# Mutating a minibinder against a KANL3/Tex30 hydrolase-like protein

The target is a KANL3/Tex30 alpha/beta hydrolase-like domain-containing protein.

Target sequence: MRGQIILSHGADTGPDATKVSLLAEHAETLGWRAIRPDYRREDALGLAAAVPGRLEKLCATIDACAEPPVLAGSSLGAFVSALASCRRKVAGLFLLATPTAIPGYAQPLDLATDVPSLFIHGWRDAICPLEALLGFAGNRRLPLLILDDDHRLGASLPTLAAQLQLFLDTRA

Starting binder: MSSSSSIVLFLDFSSSASSPRRRRGRESLERALSRSVGPRQRRILELVLERFDDNGDLAASAAVRAFR

This is the structural model for those sequences.
């Protein structure tokens, strides 16, 4: 086993959602142990209200890993994964369709400065406009891959899998 | 499956600040802006130029090819 990866699903879905399931299965084929926390109970409270419980659950999942895990996440899952890196040591951040703020939640997007990170975003994303993430990633000098896709990144699944492989190969 | 053809732009800020490749990247982005792109795509490319050219340190990426 090369390491552990925790994949956090987006809002209004679950651990079996297409992106996190596909990437979890792909990571397993690459020799990584994939963990997919279920945030549906937390999400039932509402978008902003879900963040504290999601963060608590994610941090507990990180604490159960023998080594710092890679965190992957989509949308709300990406936002919470980034915040978790400020509270726990992690091996990397693989962040899809990341919002820079959650309406109703006071803490904006933040992440640890010493953690290898990759943002992946569709430039037709109408839910989380790229312009905000471009500003954040540029100011922090963090890598950002822009795809010809929307918020779901559904046309880009093979690209996401290939990028995850490259990302994980540089962590082991 | 044309995974690489869906890439618009890759902003990799780990490249050397003084790289000659960075200056060519700027010229390629400016050339892409002179082409027929949609208004939102143009605005995004302009934002890239504004944020990453303030010290002459913009690195070219494979995604610029998407506008050829």
């Amino acid at each position: 086993m090369r390491g552990q990866i925790i994949l956090s699903h987006g809002a209004d879905t679950g651990p079996d959602a297409t992106k996190v399931s596909l990437l979890a299965e792909h990571a397993e084929t690459l020799g990584w142990r994939a963990i997919r926390p279920d945030y549906r109970r937390e999400d039932a409270l509402g978008l902003a209200a879900a963040v504290p419980g999601r963060l608590e659950k994610l941090c507990a999942t990180i604490d159960a890993c023998a080594e710092p895990p890679v965190l992957a996440g989509s949308s709300l899952g990406a936002f919470v994964s980034a915040l978790a890196s400020c509270r726990r040591k992690v091996a990397g951040l693989f962040l899809l369709a990341t919002p820079t703020a959650i309406p109703g939640y006071a803490q904006p997007l933040d992440l640890a400065t010493d953690v290898p990170s990759l943002f992946i975003h569709g430039w037709r994303d109408a839910i989380c406009p790229l312009e905000a993430l471009l500003g954040f990633a540029g100011n922090r000098r963090l890598p950002l891959l822009i795809l010809d896709d929307d918020h779901r990144l559904g046309a880009s699944l093979p690209t996401l899998a290939a990028q995850l492989q490259l990302f994980l190969d540089t962590r082991a | 499956m044309s995974s690489s053809s869906s890439i618009v732009l890759f902003l990799d800020f780990s490249s050397s600040a003084s790289s000659p490749r960075r200056r060519r990247g700027r010229e390629s982005l400016e050339r892409a802006l002179s082409r027929s792109v949609g208004p939102r795509q143009r605005r995004i490319l302009e934002l890239v130029l504004e944020r990453f050219d303030d010290n002459g340190d913009l690195a070219a990426s494979a995604a610029v090819r998407a506008f050829r």

Every structure and binding outcome here is computed, and none is measured.

## Round 1

The variant with L to R at position 9, F to Y at 10 and I to L at 44 is, as modelled, a weaker binder. In the starting design, strand residue L9 pairs its backbone with target I146, F10 lies against target P143, L144 and L145, and helix residue I44 meets target W123 and L130. Burying a charge may be costly, but the variant has no reliable pose and the three effects cannot be separated.

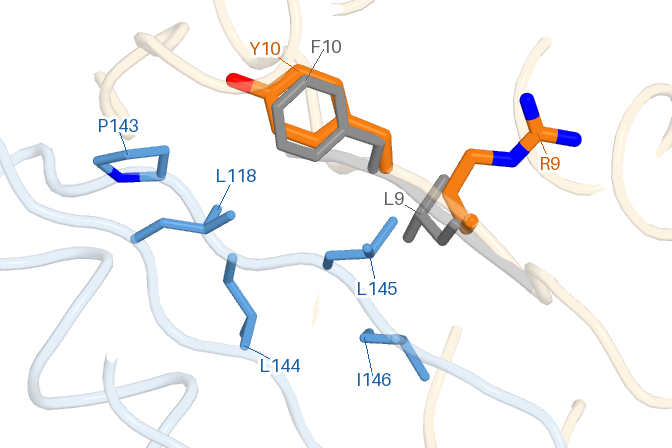
Mutations at positions 9 (L to R) and 10 (F to Y) near target P143 to I146, with old side chains gray, new ones orange and target residues blue. Each close-up shows one of several predicted models, with close polar atoms joined by dashes; only those that persist from model to model count as bonds in the text.

## Round 2

Compared with the incumbent, still the starting design, F to M at position 10 shows essentially no change in predicted affinity. Methionine keeps target L145 and trades P143 and L144 for L118, suggesting that this site needs no aromatic ring. The mutation is not kept.

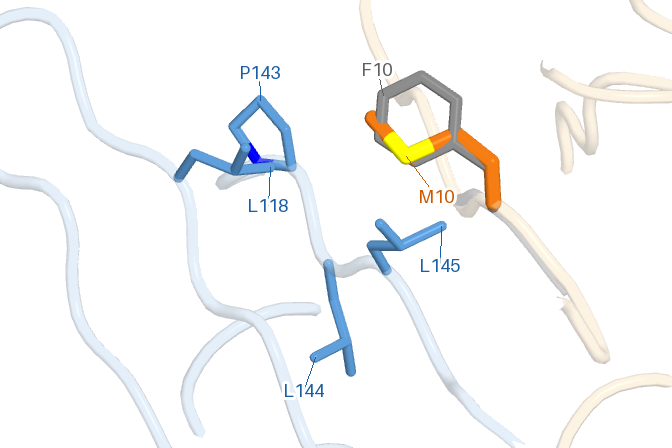
F to M at position 10, with target L118 and P143 to L145.

## Round 3

Once I to D at position 44 is introduced, predicted binding weakens. No dependable pose emerges, but a carboxylate is probably ill suited to isoleucine's nonpolar site against target W123 and L130, near acidic E131.

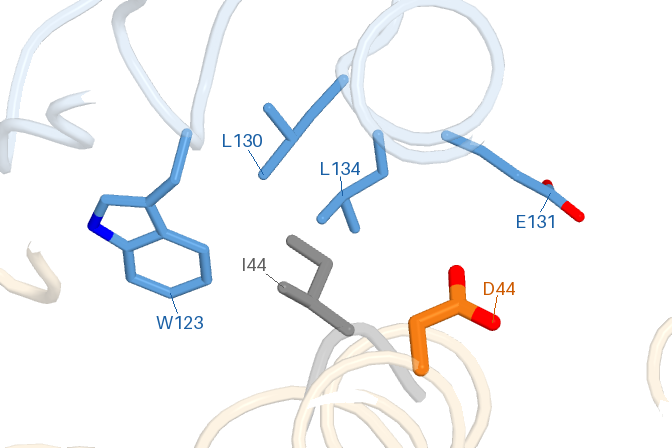
I to D at position 44, with target W123, L130 and E131.

## Round 4

For V to T at position 8, the computed result is tighter binding. V8 contacts target W123 and I146 to D148, whereas the similarly shaped but polar threonine only grazes L145 to L147. The binder's strand appears to resettle: I7 gains a backbone hydrogen bond to target W123, L9 reaches that same residue, and F13 reaches target A137, although S6 and I7 give up some contacts. The benefit may come from this rearrangement, and the variant becomes the incumbent.

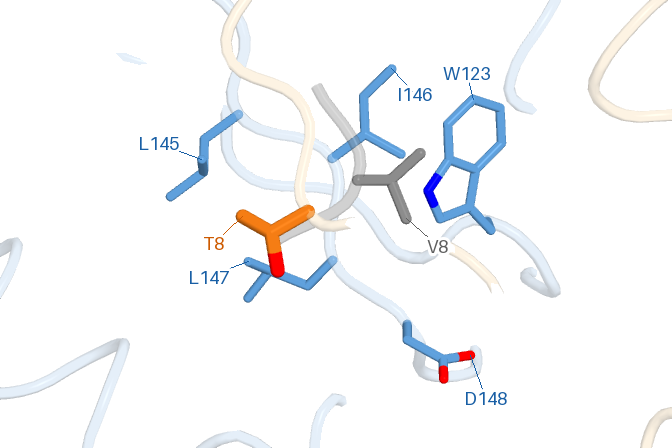
V to T at position 8, with target W123 and L145 to D148.

## Round 5

R to N at position 51 makes for a worse predicted binder. R51, on the second helix, only brushes target N139, and the variant's placement is uncertain, so the contacts do not explain the loss.

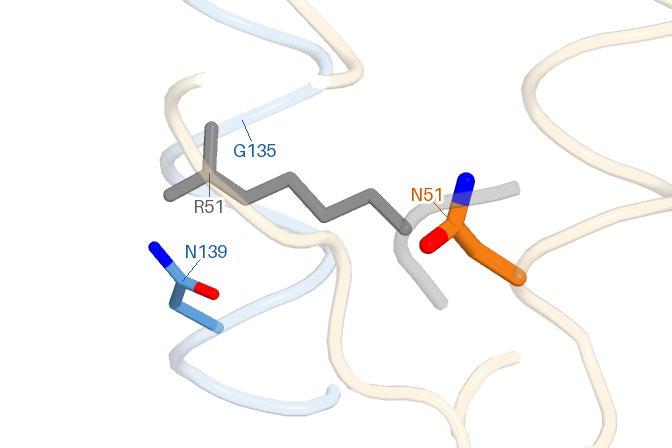
R to N at position 51, with target G135 and N139.

## Round 6

The variant with T to V at position 8, I to Y at 44, L to Q at 45 and F to L at 52 is modelled as a much weaker binder. It undoes round 4 and alters the helix where I44 meets target L130, E131 and L134, and F52 meets target L134 and G138. With no trustworthy pose, no single mutation can be blamed.

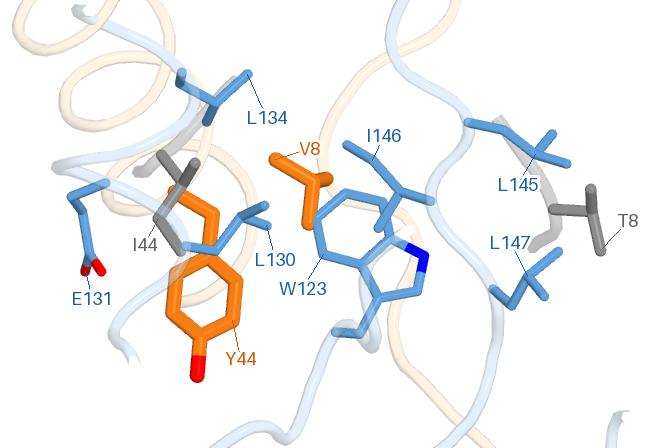
Mutations at positions 44 (I to Y) and 8 (T to V), overlaid on the earlier pose near target W123, L134 and I146.

## Round 7

Compared with the incumbent, F to V at position 13 shows a large loss of predicted affinity. F13, in the loop after the strand, rests on target A137, G138 and R141 and forms a backbone hydrogen bond to R141. Valine is probably too short to cover this surface, and the complex is no longer modelled with confidence.

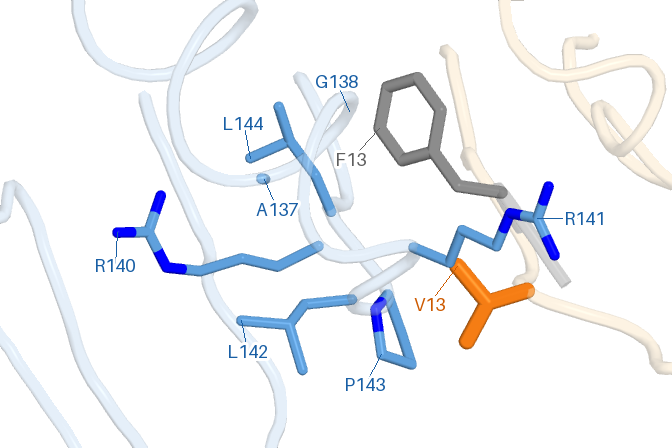
F to V at position 13, with target A137, G138 and R141.

## Round 8

With S to N at position 6, L to I at 9 and F to M at 13, the binder is predicted to become far weaker. In the incumbent, S6 touches target D148, L9 lies against target W123 and I146, and F13 covers the patch around target R141. Both ends and the middle of this segment change together, leaving the pose unresolved and the cause unclear.

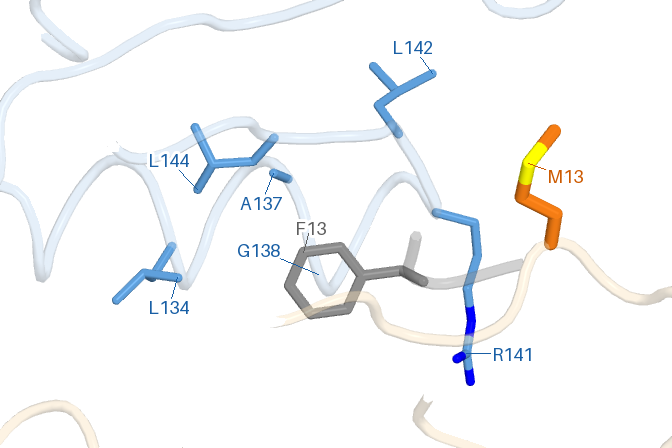
F to M at position 13, overlaid on the earlier pose near target A137, G138 and R141.

## Round 9

For F to M at position 13 alone, the computed result is weaker binding, again without a settled pose. Methionine is long and nonpolar but lacks a flat ring to lay against target G138 and R141. The loss is smaller than in round 8, suggesting that position 6, position 9 or both also contribute there.

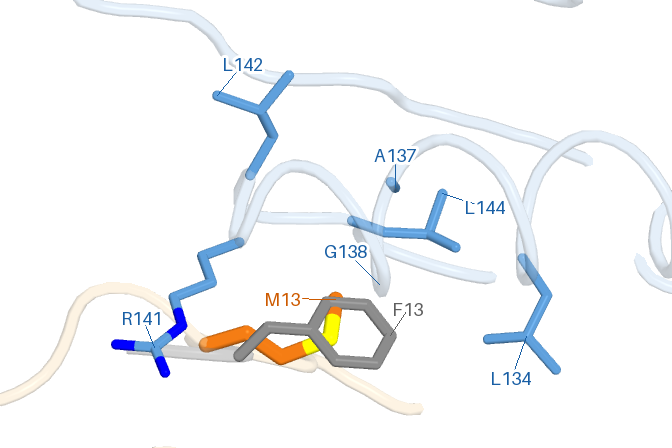
F to M at position 13, with target A137, G138, R141 and L142.

## Round 10

L to I at position 11 makes for a worse binder in the prediction. L11 pairs its backbone with target L144, a bond that isoleucine could also make. The variant cannot be placed reliably, but branching nearer the backbone may fit this site poorly.

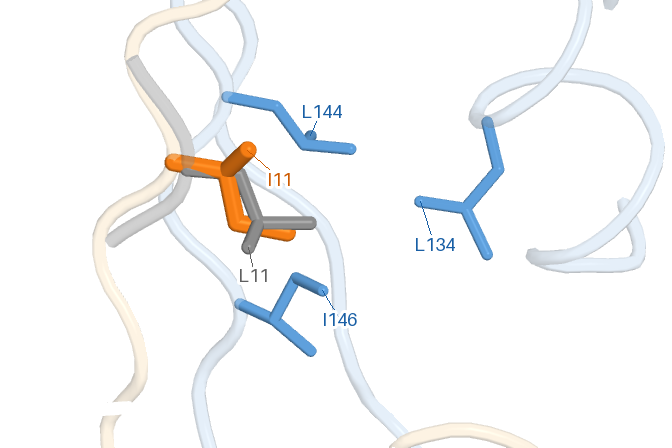
L to I at position 11, with target L134, L144 and I146.

## Round 11

The variant with L to P at position 9, F to Q at 13, L to W at 45 and F to T at 52 is modelled as a far weaker binder, with no credible pose. Proline lacks the amide hydrogen used in strand pairing, here with target I146. The aromatic rings against target R141 and L134 also disappear, so several causes are plausible.

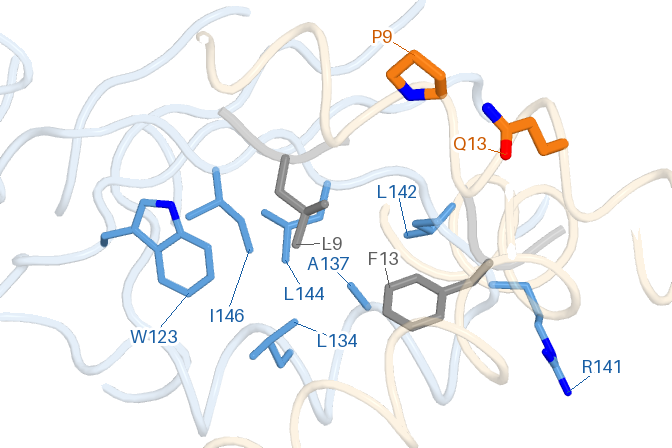
Mutations at positions 13 (F to Q) and 9 (L to P), overlaid on the earlier pose near target W123, R141 and I146.

## Round 12

Compared with the incumbent, L to I at position 45 shows about the same predicted affinity. Neither helix residue touches the target consistently, which fits a neutral result. The incumbent stays.

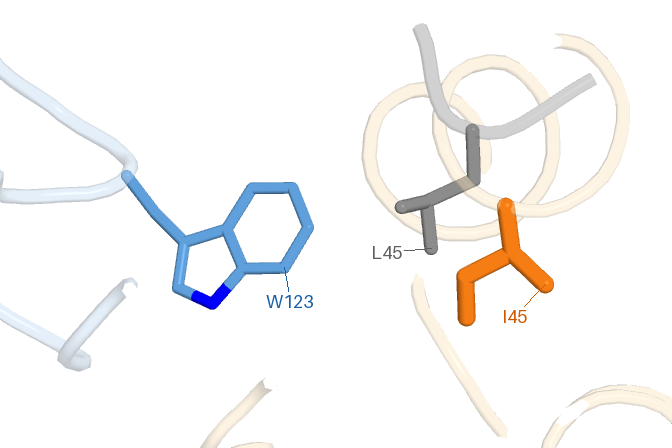
L to I at position 45, with target W123.

## Round 13

Once I to V at position 7, D to Q at 12 and F to Y at 13 are introduced, the binder becomes tighter in the model. V7 preserves the backbone hydrogen bond to target W123, and position 12 has no lasting contact before or after. Y13 keeps an aromatic ring on target R141, exchanging A137, G138 and the backbone bond for L142. Credit cannot be divided, and all three mutations enter the incumbent.

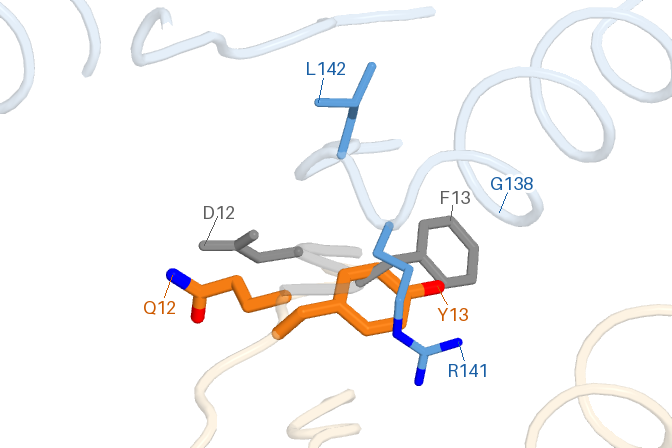
Mutations at positions 13 (F to Y) and 12 (D to Q), with the old binder overlaid on the new pose near target G138, R141 and L142.

## Round 14

For Y to Q at position 13, the computed result is much weaker binding and an uncertain pose. The ring against target R141 and L142 is removed. Together with the valine and methionine results, this suggests that the site favors an aromatic face.

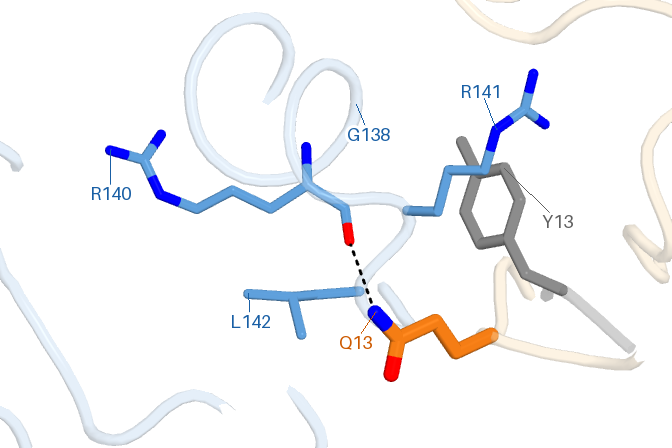
Y to Q at position 13, with target G138, R141 and L142.

## Round 15

L to A at position 11 makes for a far worse predicted binder, which cannot be positioned with confidence. L11 now meets target L144 through both backbone and side chain. Alanine probably leaves a gap, and since isoleucine also falls short, shape seems to matter along with size.

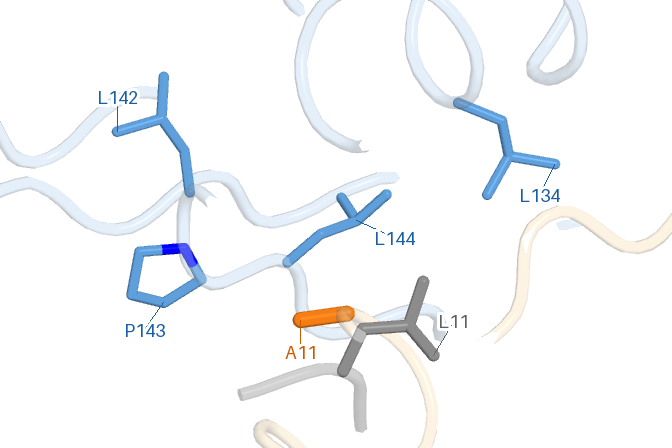
L to A at position 11, with target L134 and L142 to L144.

## Round 16

The variant with L to F at position 11, R to P at 40 and F to Y at 67 is modelled as a much weaker binder. R40 hydrogen-bonds to the backbone of target W123 and forms a salt bridge with target E131, and proline can do neither. F11 might also crowd target L144, while F67 has no regular contact to lose. Without a dependable pose or separate variants, these remain possibilities.

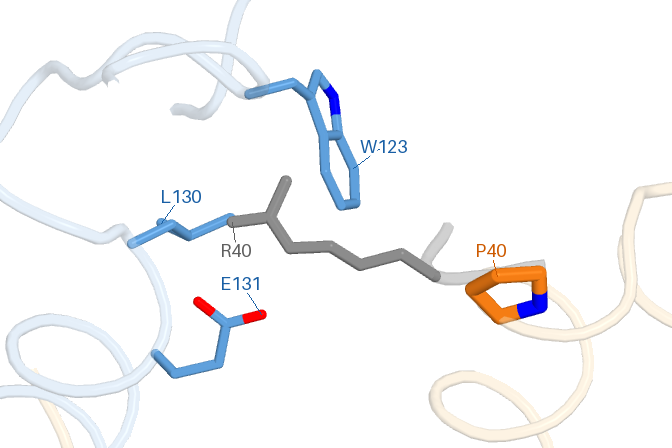
R to P at position 40, overlaid on the earlier pose near target W123, L130 and E131.

## Round 17

Compared with the incumbent, the binder carrying S to P at position 2, F to L at 10, L to I at 45 and N to D at 55 shows a gain in predicted affinity. Loop residue D55 forms a salt bridge with target R141, where N55 has no stable contact. L10 retains only target L145, dropping L118 and L144, and positions 2 and 45 make no sustained contact. The salt bridge is a plausible but untested source of the gain. All four mutations are carried forward.

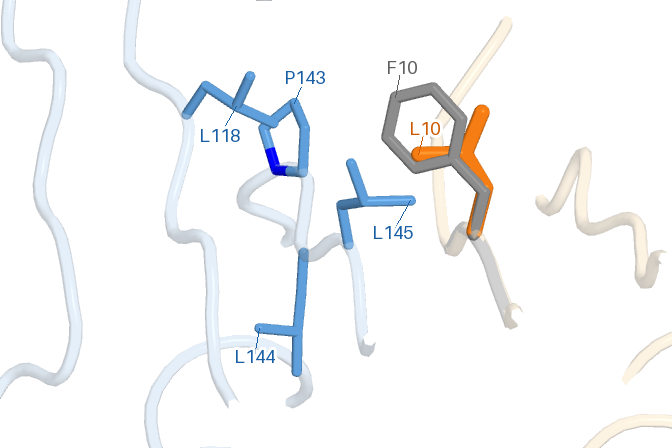
F to L at position 10, with target L118 and P143 to L145.

## Round 18

Once D to R at position 57 is introduced, predicted binding tightens. This loop position gives up a salt bridge with target R141 and instead lies against it, despite the like charges. Arginines can stack, and the binder's D55 may offset the repulsion. Binder R51 also gains contact with target G138, including a hydrogen bond to its backbone, which may help. The variant becomes the incumbent.

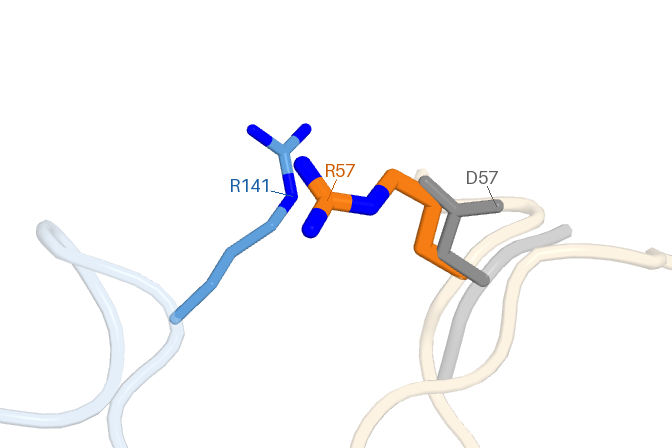
D to R at position 57, with target R141.

## Round 19

For L to E at position 47, the computed result is far weaker binding, with no convincing pose. L47 has no persistent target contact in the incumbent, so lost contacts do not explain this. Glutamate might disturb the helix's packing or repel target E131, which L47 touches in the starting design.

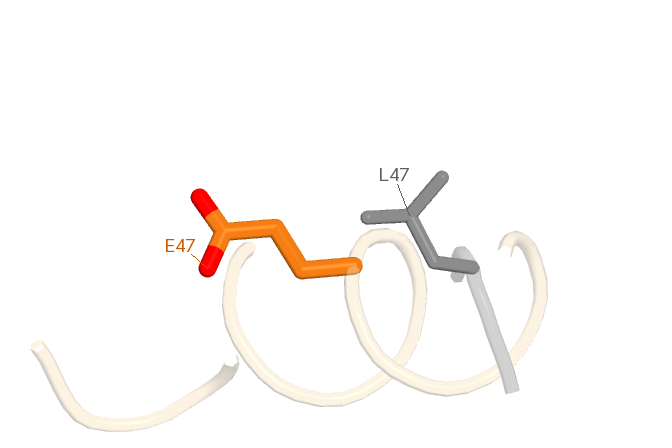
L to E at position 47, overlaid on the earlier pose, with no target residue close enough to draw.

## The resulting design and the target's preferences

The best design is that of round 18, which has a confidently modelled interface and is predicted to bind far better than the start.

Final binder: MPSSSSVTLLLQYSSSASSPRRRRGRESLERALSRSVGPRQRRIIELVLERFDDDGRLAASAAVRAFR

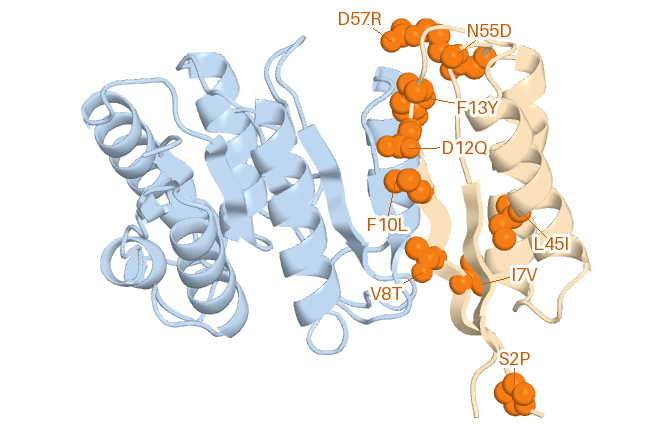
The final complex, with the target pale blue, the binder pale orange and side chains that differ from the start as orange spheres.

The predictions favor a binder strand that pairs with target L144 and I146 through L11 and L9, with leucine preferred at 11 over isoleucine or alanine. Threonine outperforms valine at position 8, while position 10 accepts F, M or L against target L145. Position 13 favors an aromatic ring against target R141.

On the helix, the favored design sets nonpolar I44 against target W123 and L134, and R40 against target E131 and the W123 backbone. R51 reaches target G138, and D55 and R57 together engage target R141.

The predictions argue against acidic residues at 44 and 47, asparagine at 51, and V, M or Q at 13. Arginine at 9 and proline at 9 or 40 also look unfavorable, although they appear only alongside other mutations.